Researcher: A proline flanked by arginine and leucine marks a loop at the binding site of this flavin reductase family protein from Bacillales.

The target sequence is: MDGRELRNCMGHFATGVTVVTCDIDEGTHGLTANSFTSVSLDPPLVLVSVDRKTKAHEFMKNKNFTVNILKEDQQDTAMHFAGRPLEDLPFKWEKGNLCNRLSDSLAYVECEPWAEYDGGDHVLYVGKVNEFKYNDGNPLAYYCGKFANVITK

The starting design, a 92-residue minibinder, is: DYAFLTGDEQAQALQENVERFERMINRAETDSQINTLEEYVYAALLQYESIDADLQFVENMTAEQKEVLRQKYLGLLDMVEAKKAELKRRAQ

Predicted starting complex, target first:
């Protein structure tokens, strides 16, 4: 199996971009991800897939987390949490009920842990939604390895 | 836009990122700061080793350029460990 070609194939499924935030003893941490999906409305469940090579998979076990859905103008924030941090932060933290989050996201979904599943070289974190919000604006998209904007018909 | 960068331009952007990491690691004064930077170094290393890797930042580099930069990112983890040891000594 050619892993690069599989990744290229899956990149043809356009997604939004998220930052998953999680509070631990040392503070709030975040990780940029596009492997997010809704799961259920009753109970209200979402899923994020996190690579076992990240430190986040170590810290997210049995933890509350927030999925922060990014706006079209938050590419610097996405890059910051993807391993290209900026010395001047392109975001601000906001205190949440269960878990801190980014201010000014397009939407957020605050979760308590529901289940974790083995996903090979990833862990699948299922969260039960405690609180959510969405705002006016356009999403930051990801397609074939590139950030993109969405134009609706 | 990284998608229009040559391999040399991609390599330069990644080298600049390594240098930013070096400055931030050297300036870190708390466990929280250094642990957060460690997370970001691991996120950067995913560009070489994961199905989620972002090809637009590396795809035009030669194999030699990729390996040189990969070793520099791995070197950042050595700097993180040295900083953690330094902070632990200060807390005693």
């Amino acid at each position: 199996m050619d892993g690069r070609e599989l990744r290229n194939c899956m990149g043809h499924f356009a997604t939004g971009v998220t930052v998953v935030t999680c509070d631990i003893d040392e503070g709030t941490h975040g990780l940029t991800a596009n492997s997010f999906t809704s799961v259920s409305l009753d109970p209200p469940l979402v899923l994020v897939s996190v690579d076992r090579k990240t430190k986040a998979h170590e810290f997210m076990k049995n933890k509350n987390f927030t999925v922060n859905i990014l706006k079209e103008d938050q590419q610097d924030t996405a890059m910051h949490f993807a391993g290209r941090p900026l010395e001047d932060l392109p975001f601000k933290w906001e205190k949440g009920n269960l878990c801190n989050r980014l201010s000014d996201s397009l939407a957020y979904v605050e979760c308590e842990p529901w289940a974790e599943y083995d996903g090979g070289d990833h862990v699948l974190y299922v969260g039960k939604v405690n609180e959510f919000k969405y705002n006016d604006g356009n999403p930051l998209a990801y397609y074939c390895g590139k950030f993109a904007n969405v134009i609706t018909k | 836009d990284y998608a229009f960068l040559t391999g040399d331009e991609q390599a330069q952007a990644l080298q600049e990122n390594v240098e930013r990491f070096e400055r931030m690691i050297n300036r870190a004064e708390t466990d929280s700061q250094i642990n957060t930077l460690e997370e970001y170094v691991y996120a950067a290393l995913l560009q070489y080793e994961s199905i989620d890797a972002d090809l637009q930042f590396v795809e035009n580099m030669t194999a030699e350029q990729k390996e040189v930069l990969r070793q520099k990112y791995l070197g950042l983890l050595d700097m993180v460990e040295a900083k953690k040891a330094e902070l632990k000594r200060r807390a005693q």

What kind of evidence do we have on its variants?

Modeller: Every structure and binding outcome here is a computed prediction, and none is an experimental measurement. Each step mutates the binder and is compared with the reference, meaning the best design so far.

Researcher: Take Tyr40Trp, in helix 2. The tyrosine hydrogen-bonds to target His80 and rests against His80, Phe81 and Pro85. What happens?

Modeller: It is predicted to destabilize the complex severely, so the start remains the reference. No reliable binding arrangement emerges, leaving no new contacts to inspect. The double ring may be too bulky for this space.

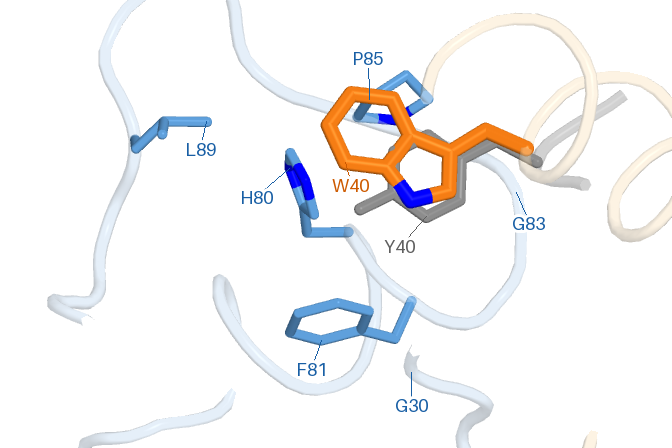
Tyr40Trp near target His80, Phe81 and Pro85, with the old side chain gray, the new one orange and target residues blue. Throughout, dashed lines are the polar contacts of just the one model drawn; some don't hold up in repeat predictions, and the text doesn't count them.

Researcher: What about Ser32Tyr? This helix 2 serine touches target Glu26 and hydrogen-bonds to its backbone.

Modeller: A large stabilization is predicted, and this becomes the reference. The tyrosine lies along target Glu26, Gly27, Thr28 and His29, bonding to the Thr28 backbone. Binder Thr36 also meets target His29, though binder Tyr40 and Asp52 lose hydrogen bonds. The ring probably helps by covering a strand beyond serine's reach.

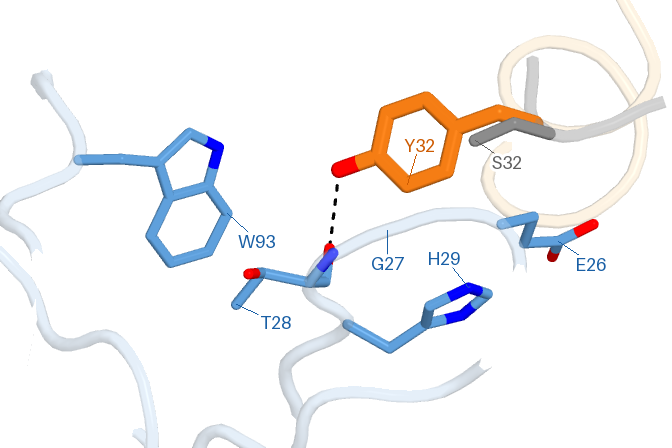
Ser32Tyr beside target Glu26, Gly27, Thr28, His29 and Trp93.

Researcher: In the same helix, Asn35 hydrogen-bonds to target Glu26. Binder Glu39 bonds to target His29, touches Lys55 and Phe59, and sits near the like-charged Glu26. How does Asn35His + Glu39Thr fare?

Modeller: The pair is predicted to be damaging and is dropped. Histidine still touches target Glu26, and threonine reaches only target Lys55. Both hydrogen bonds disappear, as does packing on target His29. That may explain the cost, but neither mutation is isolated.

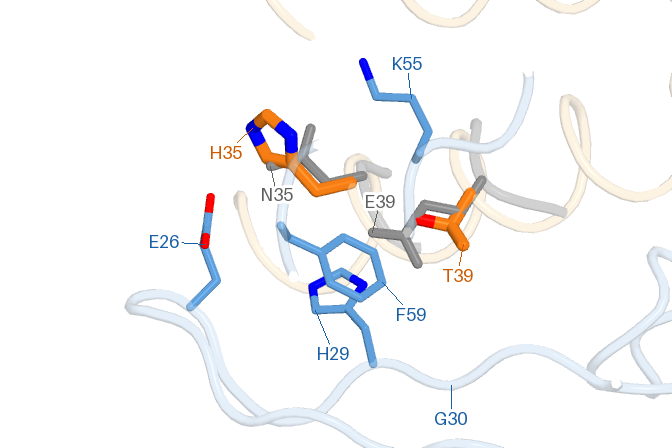
Asn35His + Glu39Thr with target Glu26, His29, Lys55 and Phe59.

Researcher: And Leu14Trp + Asn17Trp, in helix 1? The leucine grazes target Arg84, while the asparagine lies against it and hydrogen-bonds to the target's Gly83 backbone.

Modeller: They are predicted to destabilize the complex greatly, and the reference stands. Both rings touch target Arg84, with binder Trp17 also reaching target Pro85. However, the Gly83 bond goes, along with one from binder Arg20 to the target's Pro85 backbone. Added bulk seems a poor substitute for those bonds.

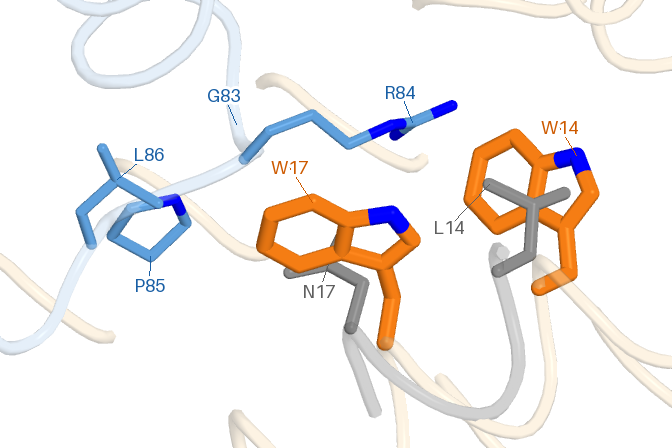
Leu14Trp + Asn17Trp beside target Gly83, Arg84, Pro85 and Leu86.

Researcher: Consider Glu38Lys + Asp54Glu. Glu38, in helix 2, contacts target Lys55. Asp54, in the binder loop after that helix, brushes target Arg7, Tyr142 and nearby residues.

Modeller: Heavy damage is predicted, so neither is kept, and the binder cannot be placed with confidence. Putting lysine beside target Lys55 could cause repulsion, but the longer acid in the loop could also contribute.

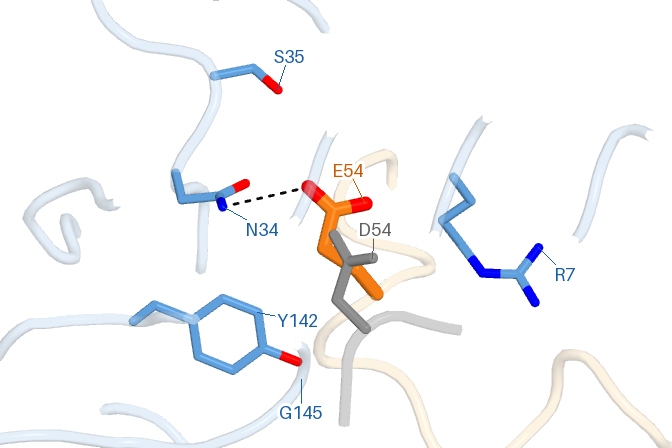
Asp54Glu with target Arg7, Asn34, Tyr142 and Gly145.

Researcher: Arg27, in helix 1, forms a salt bridge with target Glu87. What does Arg27Thr do?

Modeller: It is predicted to be tolerated, leaving the reference unchanged. Threonine makes no lasting target contact. The bridge may be dispensable because binder Arg23 also pairs with that glutamate.

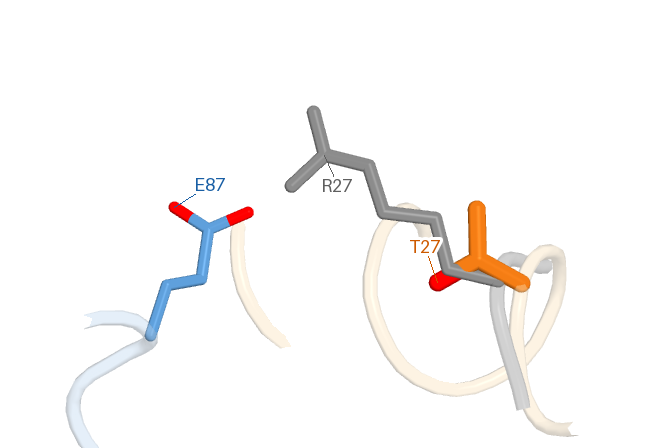
Arg27Thr and target Glu87.

Researcher: How about Leu46Pro? This helix 2 leucine leans on target Asp51 and Lys53.

Modeller: The prediction is a sharply destabilized complex, so leucine stays. No dependable pose is found. Proline lacks the backbone amide hydrogen that a helix uses, so it plausibly distorts this segment as well as removing leucine's packing.

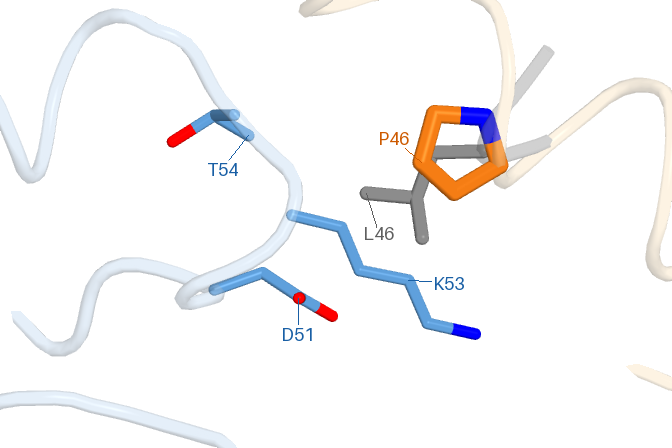
Leu46Pro laid onto the earlier design's pose, near target Asp51, Lys53 and Thr54.

Researcher: Next is Phe4Tyr + Asn17Gly. Phe4, in the binder's opening loop, has no consistent target contact. Asn17 has its bond to target Gly83 and its packing against Arg84.

Modeller: Predicted stability is about the same, and the reference holds. Tyrosine reaches target Lys146, binder Tyr2 meets target Arg84, and glycine has no steady partner. Either the asparagine is dispensable or the new packing offsets its loss.

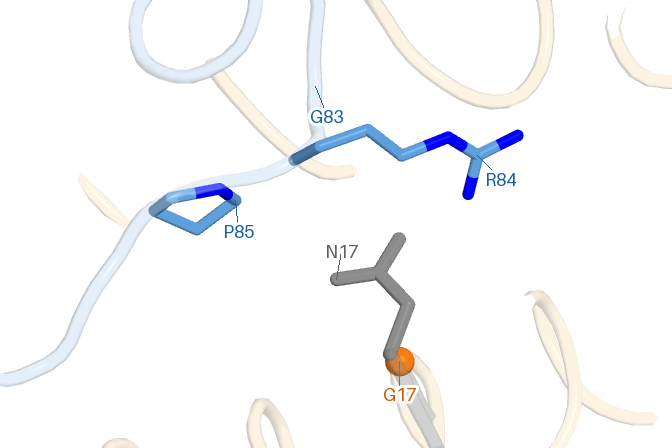
Asn17Gly near target Gly83, Arg84 and Pro85.

Researcher: Asp31, in helix 2, only skims target Glu26. What follows from Asp31Thr?

Modeller: A neutral result is predicted, and it is not carried forward. Threonine skims the same residue. Although a few contacts change elsewhere, this position appears too peripheral to matter much.

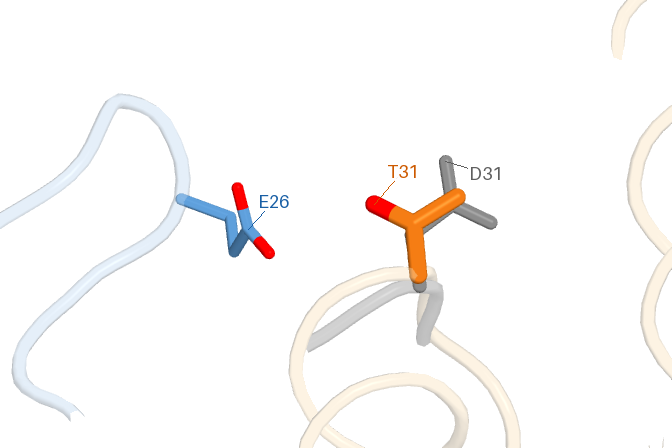
Asp31Thr beside target Glu26.

Researcher: What of Tyr40Leu? In the current reference, the tyrosine sits against target His80, Phe81 and Pro85 without its hydrogen bond.

Modeller: Leucine is predicted to be tolerated, though the reference keeps tyrosine. It touches the same residues, which suggests that a smaller nonpolar side chain can do this packing without an aromatic ring.

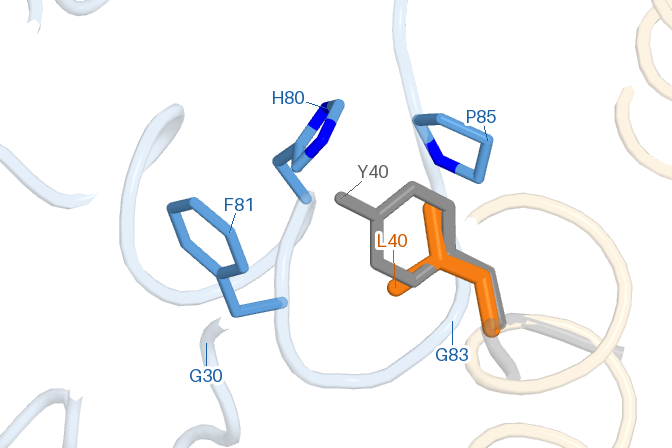
Tyr40Leu among target His80, Phe81 and Pro85.

Researcher: And Phe57Trp? This loop phenylalanine rests on target Met79.

Modeller: Little change in stability is predicted, so phenylalanine remains. Tryptophan touches target Met79 and Arg84, while binder Asn35 loses its packing on target Glu26. There seems to be room for the larger ring, but no net benefit.

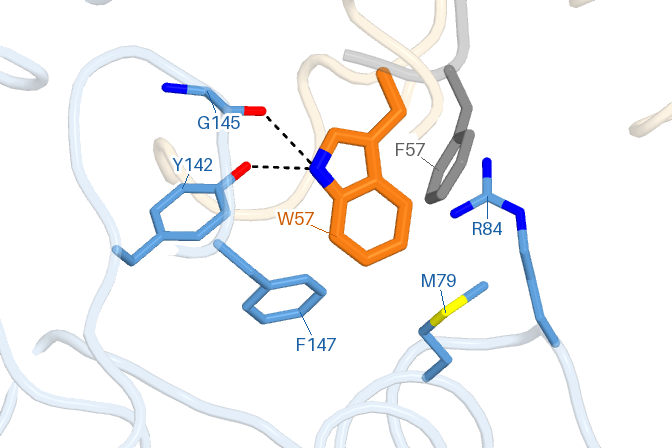
Phe57Trp with target Met79, Arg84, Tyr142 and Phe147.

Researcher: Tyr40Gln puts a polar side chain where the ring meets target His80, Phe81 and Pro85. How does that compare?

Modeller: It comes out level with the reference in predicted stability and is not adopted. Glutamine still touches target Phe81 and Pro85, and hydrogen-bonds to the backbones of Gly30, Ala82 and Gly83. Those bonds may replace lost packing. Taken with leucine and tryptophan, it suggests that size matters more than polarity here.

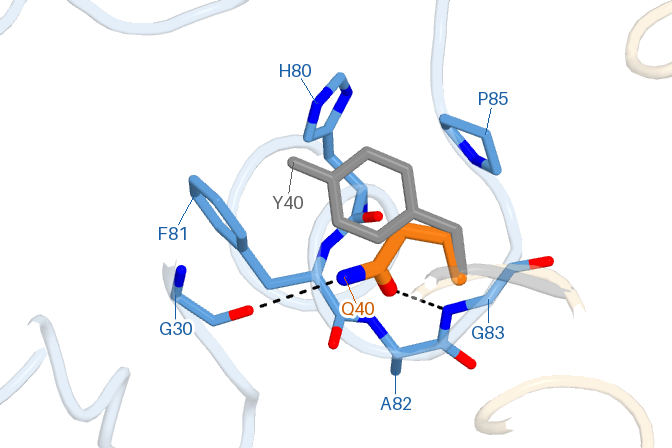
Tyr40Gln near target Gly30, Phe81, Ala82, Gly83 and Pro85.

Researcher: In the binder loop, Asp52 lies against target Arg7. What is the result of Asp52Leu?

Modeller: It is predicted to be highly damaging and is discarded. Leucine finds no stable partner, the binder shifts, and binder Arg20 loses its bond to target Pro85. The likely problem is giving up the arginine contact with nothing local to replace it.

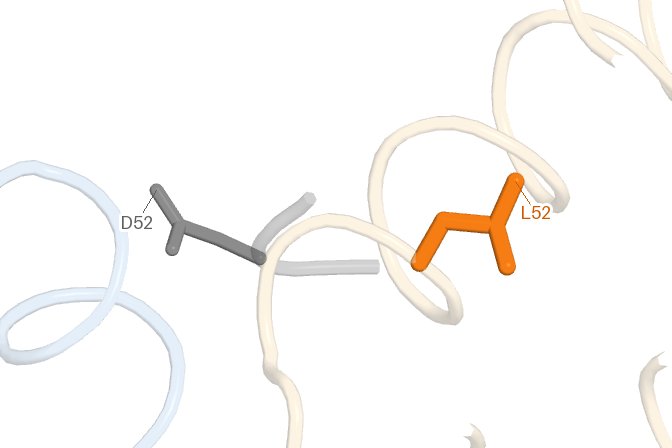
Asp52Leu, with the old binder laid onto the new pose and no target residue close enough to draw.

Researcher: Then Arg20Trp, in helix 1? The arginine hydrogen-bonds to the backbone of target Pro85 and touches Leu86.

Modeller: Strong destabilization is predicted, so arginine is retained. Tryptophan contacts target Pro85 and Glu87 without that bond. Binder Asn17 also loses its backbone bond, and binder Met24 its packing, so the ring probably disturbs its neighbours' fit against the target loop.

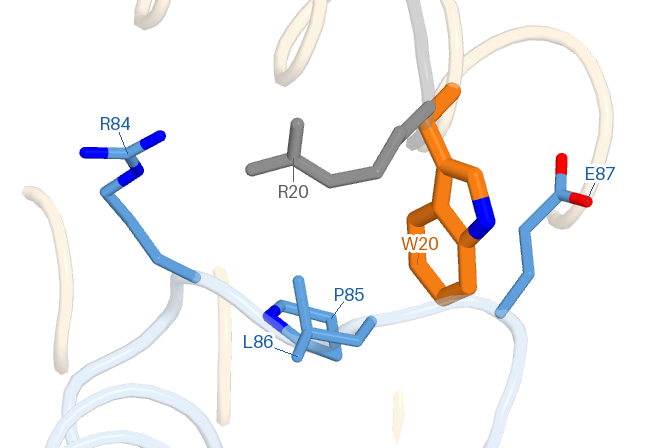
Arg20Trp beside target Arg84, Pro85, Leu86 and Glu87.

Researcher: How does Asp52Trp + Ala53Gly do? The aspartate contacts target Arg7, which the alanine only brushes.

Modeller: Together they are predicted to be tolerated, with no change of reference. Tryptophan settles against target Met10, and glycine remains at the edge of target Arg7. Unlike leucine, tryptophan may reach far enough to find replacement packing, although glycine's flexibility could play a part.

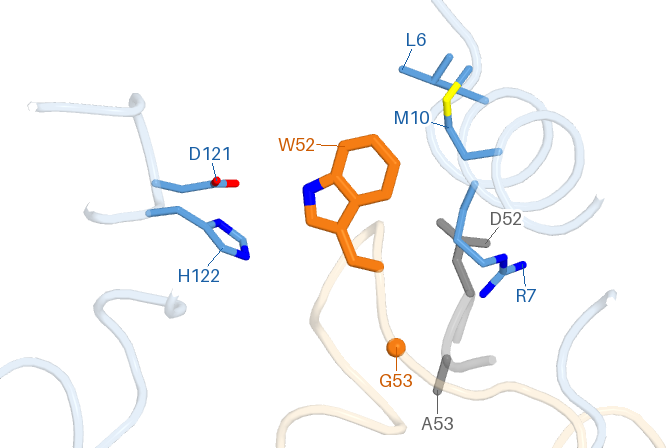
Asp52Trp + Ala53Gly, with the old binder laid onto the new pose, near target Leu6, Arg7, Met10 and His122.

Researcher: And Phe4Trp + Asn17Trp? The phenylalanine has no regular partner, while the asparagine engages target Gly83 and Arg84.

Modeller: This pair is predicted to be very damaging, and the reference stays. Binder Trp4 makes no steady contact. Trp17 touches target Arg84 and Pro85, but the bonds to the Gly83 and Pro85 backbones vanish again. That recurrence makes Trp17 the main suspect, though it never appears alone.

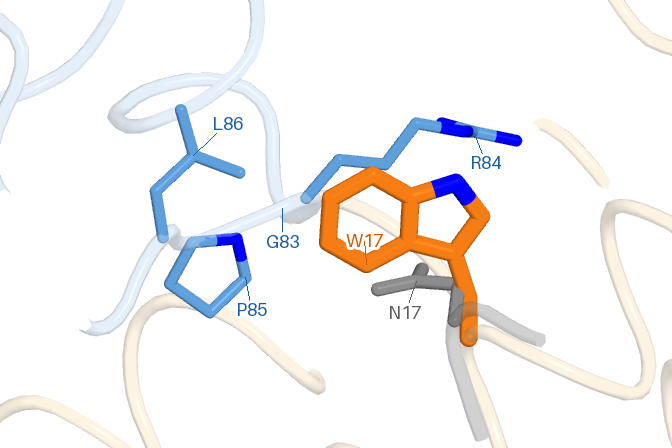
Asn17Trp with target Gly83, Arg84, Pro85 and Leu86.

Researcher: What about Asp52Trp + Asp54Pro? The first aspartate rests on target Arg7, and the second has only glancing contacts around target Arg7 and Tyr142.

Modeller: The combination is predicted to be advantageous and becomes the reference. Tryptophan nestles among target Leu6, Arg7, Met10 and His122, and proline touches target Thr32. Binder Asp1 and Tyr2 gain hydrogen bonds, while helix 2 sheds some packing. Proline restricts backbone motion and may hold the loop so that the ring fits, but its effect is not isolated.

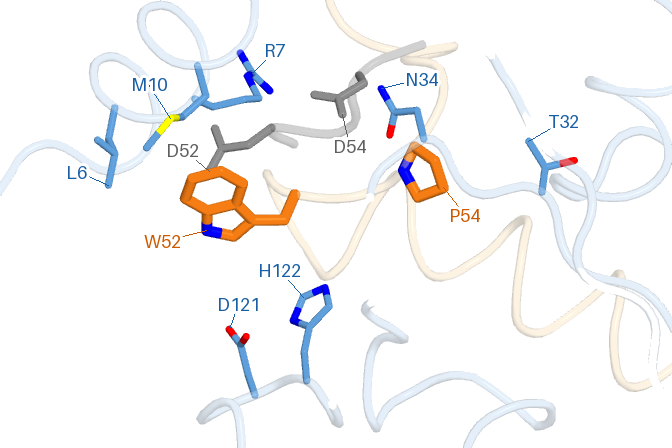
Asp52Trp + Asp54Pro, with the old binder laid onto the new pose, among target Leu6, Arg7, Met10, Thr32 and His122.

Researcher: Which design is best overall?

Modeller: The one carrying Ser32Tyr + Asp52Trp + Asp54Pro. It is predicted to form a far more stable complex than the start, and its interface is modelled with confidence.

Its sequence is: DYAFLTGDEQAQALQENVERFERMINRAETDYQINTLEEYVYAALLQYESIWAPLQFVENMTAEQKEVLRQKYLGLLDMVEAKKAELKRRAQ

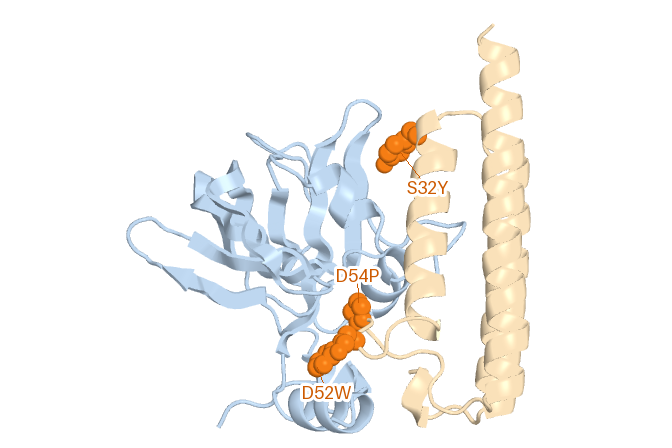
The whole final complex, with the target pale blue, the binder pale orange and the side chains of Ser32Tyr + Asp52Trp + Asp54Pro as orange spheres.

Researcher: So what does this target want from a binder?

Modeller: The predictions favor contact with three regions. Along the target stretch from Glu26 to His29, they favor tyrosine at binder position 32, which offers both a broad face and a hydrogen bond. Nearby, binder Asn35 and Glu39 are best kept as polar partners for target Glu26 and His29.

At the target loop around Pro85, they favor side chains that fit compactly or bond to exposed backbone. Binder Arg20 and Asn17 make such bonds, although glycine at 17 is tolerated alongside Tyr4. Binder position 40 accepts tyrosine, leucine or glutamine.

At the patch formed by target Leu6, Arg7, Met10 and His122, they favor binder Trp52 together with Pro54. In that design, binder Leu55 and Phe57 also supply nonpolar packing against target Met79 and Ala82. Binder positions 27, 31 and 57 each tolerate the one substitution seen.

The predictions argue against tryptophan at binder positions 20 and 40, and probably 17, as well as proline at helical position 46 and leucine alone at 52. They also disfavor Asn35His + Glu39Thr and Glu38Lys + Asp54Glu. A large ring appears useful where it reaches additional target surface, and costly where it displaces hydrogen bonds to the target's Pro85 loop.